Mutating a nanobody against the MATH domain of ubiquitin carboxyl-terminal hydrolase 7

The target is the MATH domain of rat ubiquitin carboxyl-terminal hydrolase 7: EATFQFTVERFSRLSESVLSPPCFVRNLPWKIMVMPRFYPDRPHQKSVGFFLQCNAESDSTSWSCHAQAVLKIINYRDDDKSFSRRISHLFFHKENDWGFSNFMAWSEVTDPEKGFIDDDKVTFEVFV

The starting nanobody, numbered sequentially along its chain, is: QVQLVESGGGLVQAGDSLRLSCAASGRTFSSGNMGWFRQALGKEREFVAVIRLGTGITYYTDSVKGRFTISRDNAKNTVYLQMNSLKPEDTAVYYCARDRYSGDDPINPGDFMDYWGQGTQVTVSS

The two are predicted to dock like this:
Amino acid sequence: EATFQFTVERFSRLSESVLSPPCFVRNLPWKIMVMPRFYPDRPHQKSVGFFLQCNAESDSTSWSCHAQAVLKIINYRDDDKSFSRRISHLFFHKENDWGFSNFMAWSEVTDPEKGFIDDDKVTFEVFV
Amino acid sequence: QVQLVESGGGLVQAGDSLRLSCAASGRTFSSGNMGWFRQALGKEREFVAVIRLGTGITYYTDSVKGRFTISRDNAKNTVYLQMNSLKPEDTAVYYCARDRYSGDDPINPGDFMDYWGQGTQVTVSS
């Protein structure tokens, strides 16, 4: 029902999770959440974590929303090479986010020849 | 800060059972995931079992289905792994792990947990 984007700047230096501003859909706030993820045994292998979060700042326990979404990292050179994954999840206060810890390899997103990173910025998109 | 402490490992014979415990210090958990991973000598750490704390839904790697059961005790902030019909192939260091985020791939809920215990050795002799 809506598409929103979030551009993470200084992406190569990202060390903690980052949240987008909210996008309101069906009167609920939705955010993109992005972080680096690591294998405990393989410190040189790194992934991009990409999650959709709903209504996490509310203290209410009475809300829910079943949503299907497409999570995408934009390829600025060629949109046909953008990479996406789909989710279907019942969001509620005890499970207010859903996504992928291993959405893409970090080395692939940060490779300047692949088209995902420009001026150390990477754009994430959600269609929900 | 969350700290995870495993207990219950040991040396047993094939066919025996063991119950591992993982006590989490700090905040009471009502969301996210907790689970068990293992690492055999010379191999990479592999997923064993996970429980979604918000719903109680569980997932297991194929090689342990029907033999291992993950459960939780909300009052004690503790997660258990009941391991029945143990095989020598189950020999490994078993790690408890915790992730604050609700979602992950259910088939491979990930090697990417936020917090890890120090591990407990399980050795199954024939």

All structures and binding outcomes here are computed predictions, not measurements.

Swapped into the starting binder, tryptophan in place of Tyr101, asparagine in place of both Gly32 and Ser102, and leucine in place of Asp111 greatly impair predicted binding. Binder Tyr101 had rested on target Met33, Met35 and Phe51, and binder Ser102 on target Glu95, Asp97 and Trp98. Larger side chains may crowd this area, but the mutant has no reliable pose to show it.

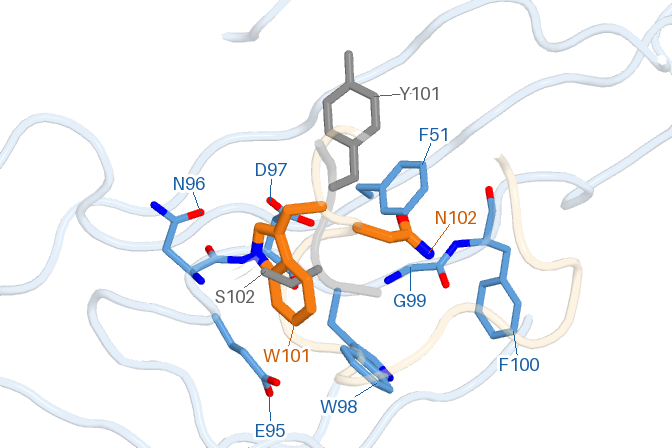
Tryptophan in place of Tyr101 and asparagine in place of Ser102, overlaid on the earlier pose, with old side chains gray, new ones orange, and target residues including Phe51, Asp97 and Trp98 blue. Only one of the repeated predictions is pictured each time, with dashes for its possible hydrogen bonds; the text counts only contacts that most of the models share.

Grafting aspartate in place of Ser30 and threonine in place of Ser31 onto the starting design improves its predicted grip. Binder Ser30 only grazed target Lys94, whereas aspartate lies against it and forms a salt bridge, and threonine keeps its predecessor's contact with that lysine. Binder Asp104 also gains contacts with target Phe100 and Ser101. The charge pairing may help, though neither mutation is isolated here. Both carry forward.

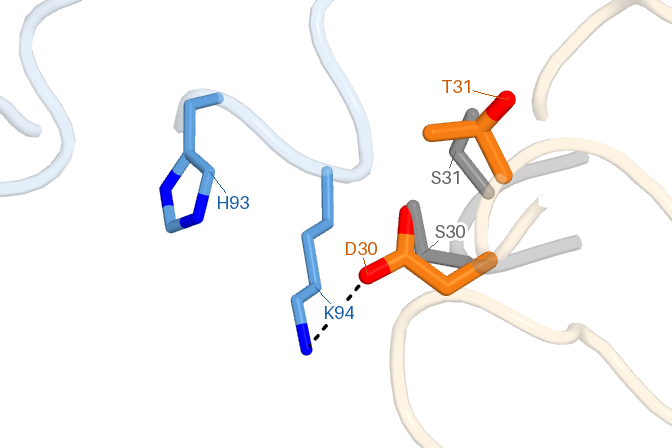
Aspartate in place of Ser30 and threonine in place of Ser31, beside target His93 and Lys94.

According to the prediction, the mutant with glutamine in place of Arg52 binds far worse than the best design so far. The arginine had paired with target Glu95 and leaned on target Trp98. Glutamine is shorter and neutral, which may explain why no dependable pose emerges.

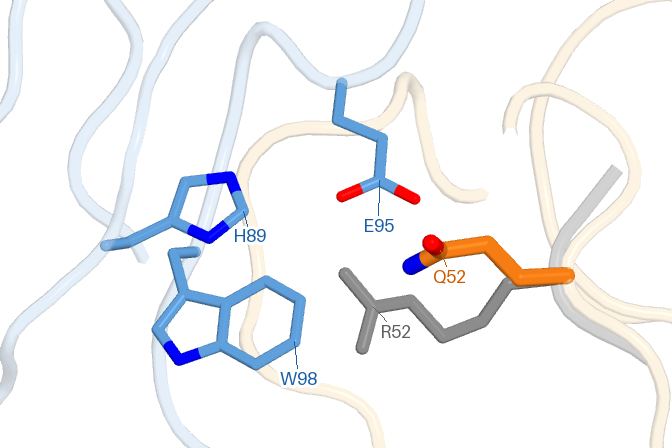
Glutamine in place of Arg52, overlaid on the earlier pose near target His89, Glu95 and Trp98.

The binding prediction for leucine in place of Thr55, aspartate in place of Ser102, proline in place of Asp111 and glutamate in place of Asp114 is a large loss. The pose is uncertain, as is the cause. Leucine lacks threonine's hydroxyl for bonding to target Glu95, and binder Asp102 would bring negative charge beside target Glu95 and Asp97.

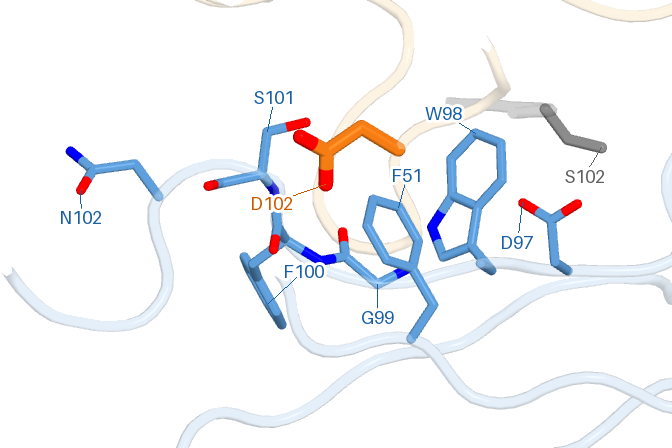
Aspartate in place of Ser102, overlaid on the earlier pose near target Phe51, Asp97 and Trp98.

If you put threonine in place of Asn33, valine in place of Tyr101, serine in place of Asp104 and glutamate in place of Asp114, predicted binding goes up. The valine keeps target Phe51 and adds Asp97, giving up Met33, Met35 and Arg37. The serine retains a hydrogen bond to the backbone of target Ser101, and position 33 still makes no lasting contact. Binder Arg100 gains a hydrogen bond to target Ser17, but binder positions 30, 45 and 114 lose their salt bridges, so the contacts do not readily explain the gain. All four mutations carry forward.

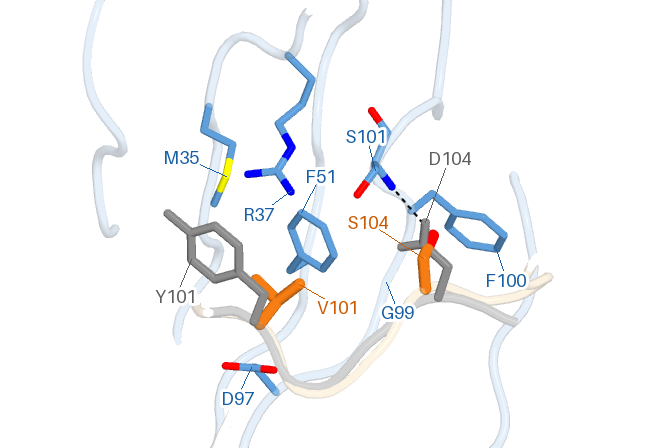
Valine in place of Tyr101 and serine in place of Asp104, near target Met35, Phe51, Asp97 and Ser101.

Swapped into the best design so far, asparagine in place of Arg100 hardly alters predicted binding. The hydrogen bond to target Ser17 disappears and the asparagine only brushes target Asp97, so that bond seems dispensable. The binder keeps Arg100.

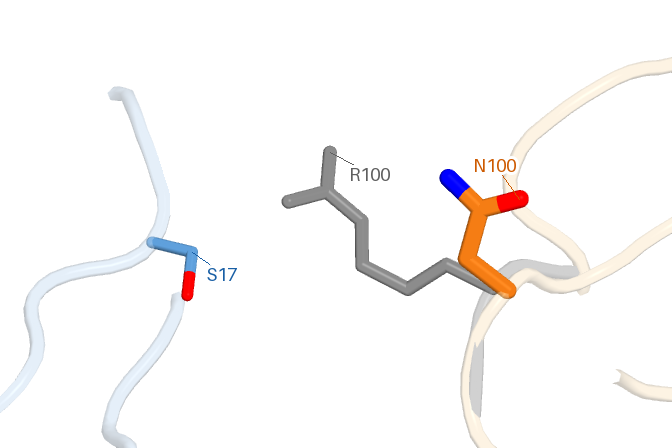
Asparagine in place of Arg100, beside target Ser17.

Grafting tyrosine in place of Arg100 and aspartate in place of Val101 onto the binder greatly loosens its predicted grip, leaving no trustworthy pose. Valine had sat against target Phe51 and Asp97, where a carboxylate would face a nonpolar ring and a like charge. That mismatch is a plausible cause, though the tyrosine may contribute.

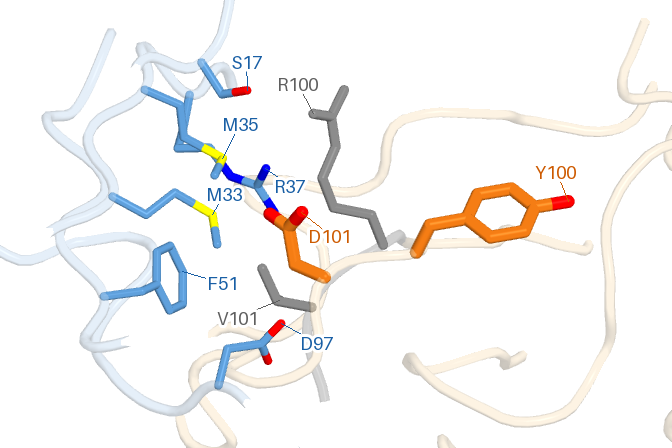
Tyrosine in place of Arg100 and aspartate in place of Val101, overlaid on the earlier pose near target Ser17, Phe51 and Asp97.

According to the prediction, the mutant with glutamate in place of Asp99 binds far worse. The salt bridge to target Arg37 survives, but binder Glu44 loses target Arg42 and binder Arg100 loses target Ser17. Keeping the charge pair with a longer side chain may shift the binder away from its other partners.

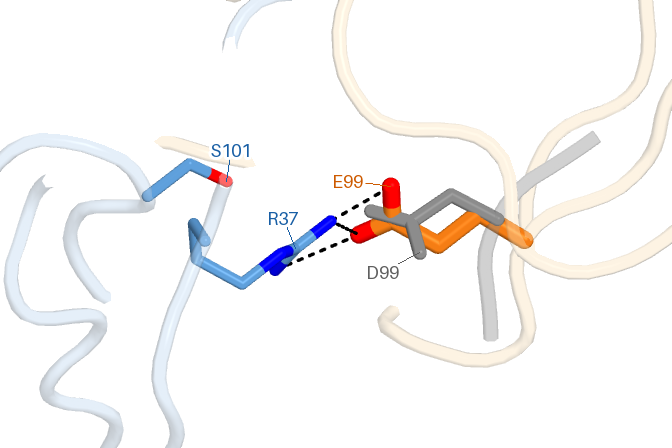
Glutamate in place of Asp99, beside target Arg37 and Ser101.

The computed binding call for isoleucine in place of Gly103 and glutamate in place of Asp105 is a loss. Isoleucine settles on target Trp98, which glycine only skimmed. Glutamate keeps target Phe100 but drops aspartate's contact with target Trp98 and its backbone hydrogen bond with target Gly99. Binder Ser102 also loses a bond to the backbone of target Asp97, suggesting that one or both mutations distort the CDR3 loop.

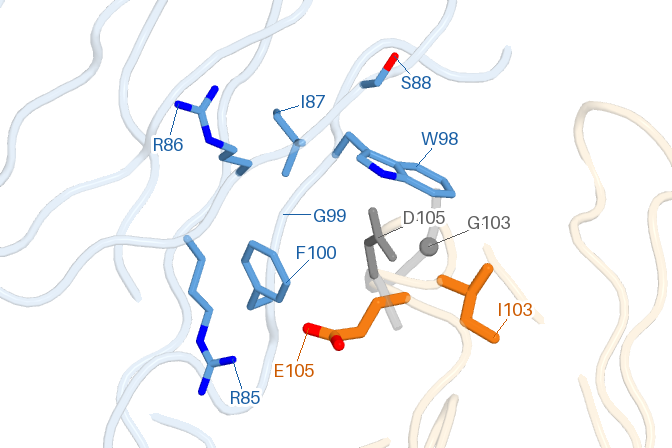
Isoleucine in place of Gly103 and glutamate in place of Asp105, near target Trp98, Gly99 and Phe100.

If you put serine in place of Thr55, tyrosine in place of Arg100, asparagine in place of Ser104 and tryptophan in place of Gly110, predicted binding goes down. Binder Ser55 still hydrogen-bonds to target Glu95 but lacks threonine's packing against it and target Phe92. Asparagine adds a bond to target Ser101, while neither new aromatic finds a steady partner, and binder Phe112 loses its backbone bond to target Arg37. No single mutation can be blamed.

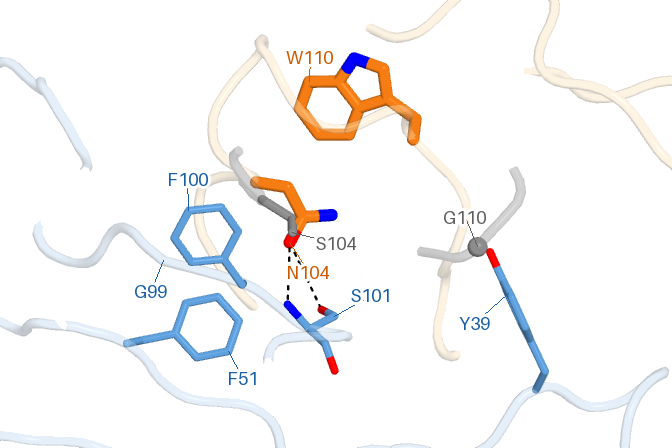
Asparagine in place of Ser104 and tryptophan in place of Gly110, near target Tyr39, Phe100 and Ser101.

Swapped in alone, methionine in place of Gly103 boosts predicted binding and carries forward. It lies against target Trp98, where glycine offered almost nothing. Binder Ser104 now bonds to target Ser101 through its own backbone, and binder Asp105 trades its bond with target Gly99 for one with that same serine. Isoleucine also reached the tryptophan, so either flexible, unbranched methionine fits better or the accompanying Glu105 hurt that earlier mutant.

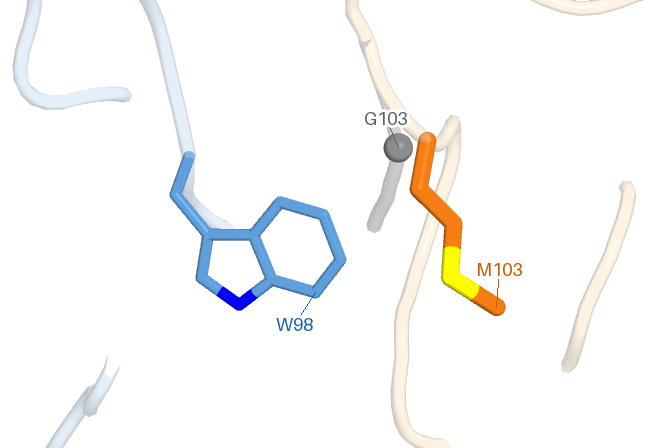
Methionine in place of Gly103, beside target Trp98.

Grafting serine in place of Gly54, tyrosine in place of Val101, proline in place of Ser102 and phenylalanine in place of Met113 onto this design greatly loosens its predicted grip, and no reliable pose remains. Binder Gly54 and Met113 had scarcely met the target, and Tyr101 was accommodated in earlier designs. Proline is the likeliest suspect, since serine had hydrogen-bonded to target Asp97 through both side chain and backbone, and proline has neither a hydroxyl nor a backbone NH.

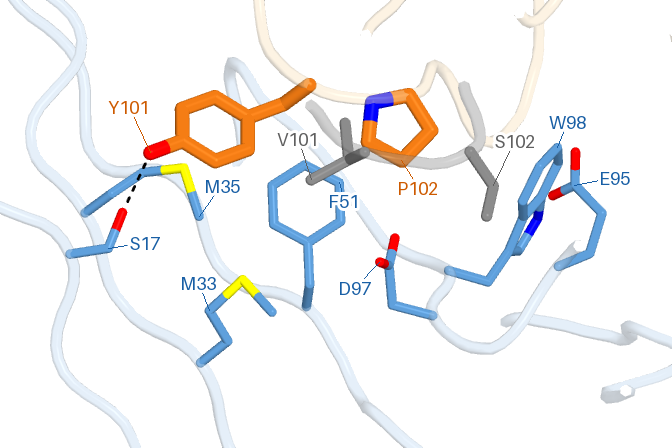
Tyrosine in place of Val101 and proline in place of Ser102, near target Phe51, Glu95, Asp97 and Trp98.

According to the prediction, the mutant with serine in place of Asp30 binds much like the best design so far. The earlier salt bridge is already gone, and either residue merely grazes target Lys94. Binder Asp30 stays, though its charge now seems to add little.

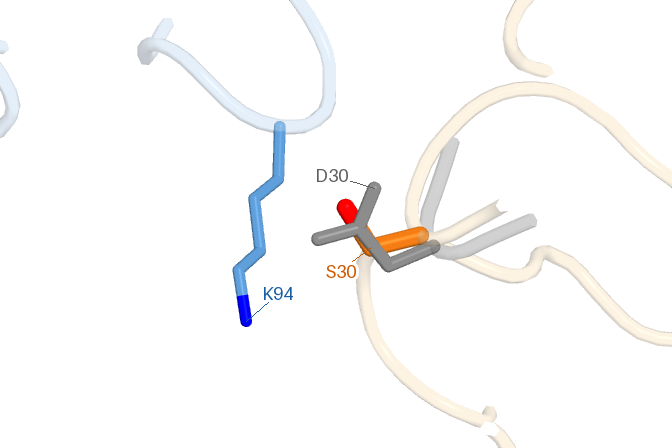
Serine in place of Asp30, beside target Lys94.

The computed binding call for lysine in place of Ser104 and tyrosine in place of Phe112 is a large loss. Lysine rests on target Phe100 but forfeits the backbone bonds to target Ser101, and binder Asp105 lets go of target Phe100, Ser101 and Asn102. Tyrosine still lies against target Arg37, Phe38 and Tyr39, but loses the backbone bond to the last and the packing against target Ser47, Ser101 and Asn102.

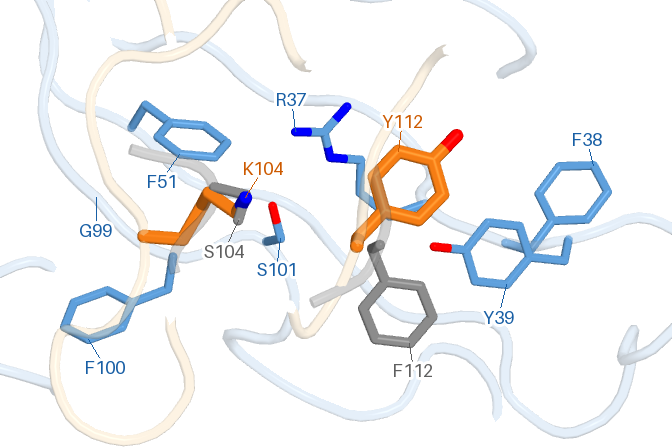
Lysine in place of Ser104 and tyrosine in place of Phe112, near target Arg37, Tyr39, Phe100 and Ser101.

If you put glutamate in place of Pro106 and glycine in place of Asp111, predicted binding goes down sharply. Target Phe100 loses its packing with binder positions 106 and 107. Target Tyr39 loses hydrogen bonds with binder positions 111 and 112, and contact with binder Trp116. Removing proline and adding glycine could each make the loop too flexible to cover these rings.

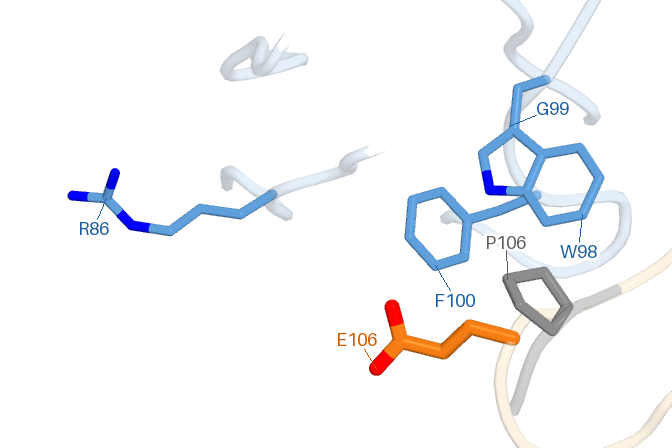
Glutamate in place of Pro106, near target Arg86, Trp98 and Phe100.

Swapped in alone, tyrosine in place of Phe112 leaves predicted binding about the same and is not kept. Its contacts again narrow to target Arg37, Phe38 and Tyr39, while binder Pro106 gains target Trp98. The earlier double mutant's loss therefore points to Lys104, alone or in combination with the tyrosine.

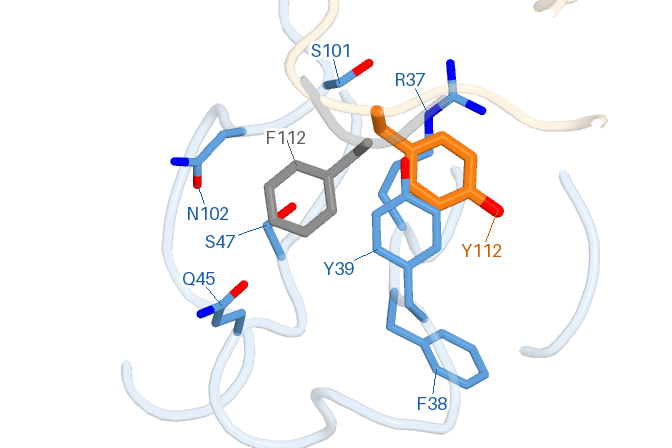
Tyrosine in place of Phe112, near target Arg37, Phe38, Tyr39 and Ser47.

The best design overall carries Asp30, Thr31, Thr33, Val101, Met103, Ser104 and Glu114. Its interface is confidently modelled, and it is predicted to bind far better than the start. Its sequence is: QVQLVESGGGLVQAGDSLRLSCAASGRTFDTGTMGWFRQALGKEREFVAVIRLGTGITYYTDSVKGRFTISRDNAKNTVYLQMNSLKPEDTAVYYCARDRVSMSDPINPGDFMEYWGQGTQVTVSS

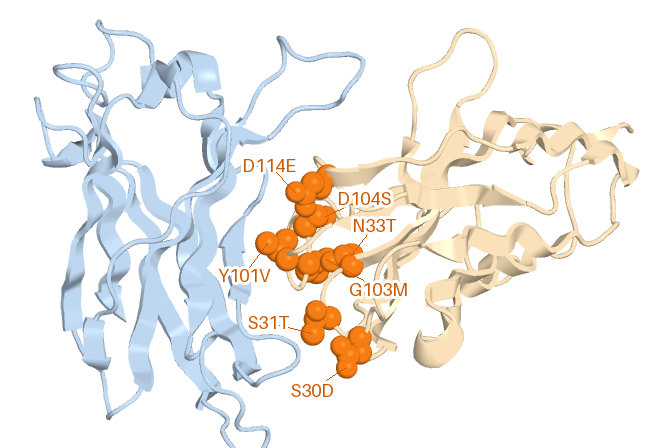
The final complex, with the target pale blue, the binder pale orange and side chains that differ from the start as orange spheres.

The predictions favor a binder whose CDR3 closely follows the target from Glu95 to Asn102. Nonpolar side chains cover the aromatic rings: binder Val101 on target Phe51, binder Met103 on target Trp98, and binder Pro106 and Ile107 on target Phe100. Between them, short polar residues supply hydrogen bonds, with binder Ser102 meeting target Asp97 and binder Ser104 and Asp105 meeting target Ser101. Phenylalanine or tyrosine at binder position 112 suits target Arg37 through Tyr39, supported by binder Asp111 and Trp116.

They also favor specific charge pairs, chiefly binder Arg52 with target Glu95, flanked by binder Thr55, and binder Asp99 with target Arg37. Binder positions 30 and 100 each tolerate a small neutral replacement. The clearest changes to avoid are glutamine at 52 and the longer acid at 99. Less certainly, because they come from combined mutations, the predictions disfavor acids at binder positions 101 and 102, proline at 102, lysine at 104, and replacing Pro106 and Asp111 together.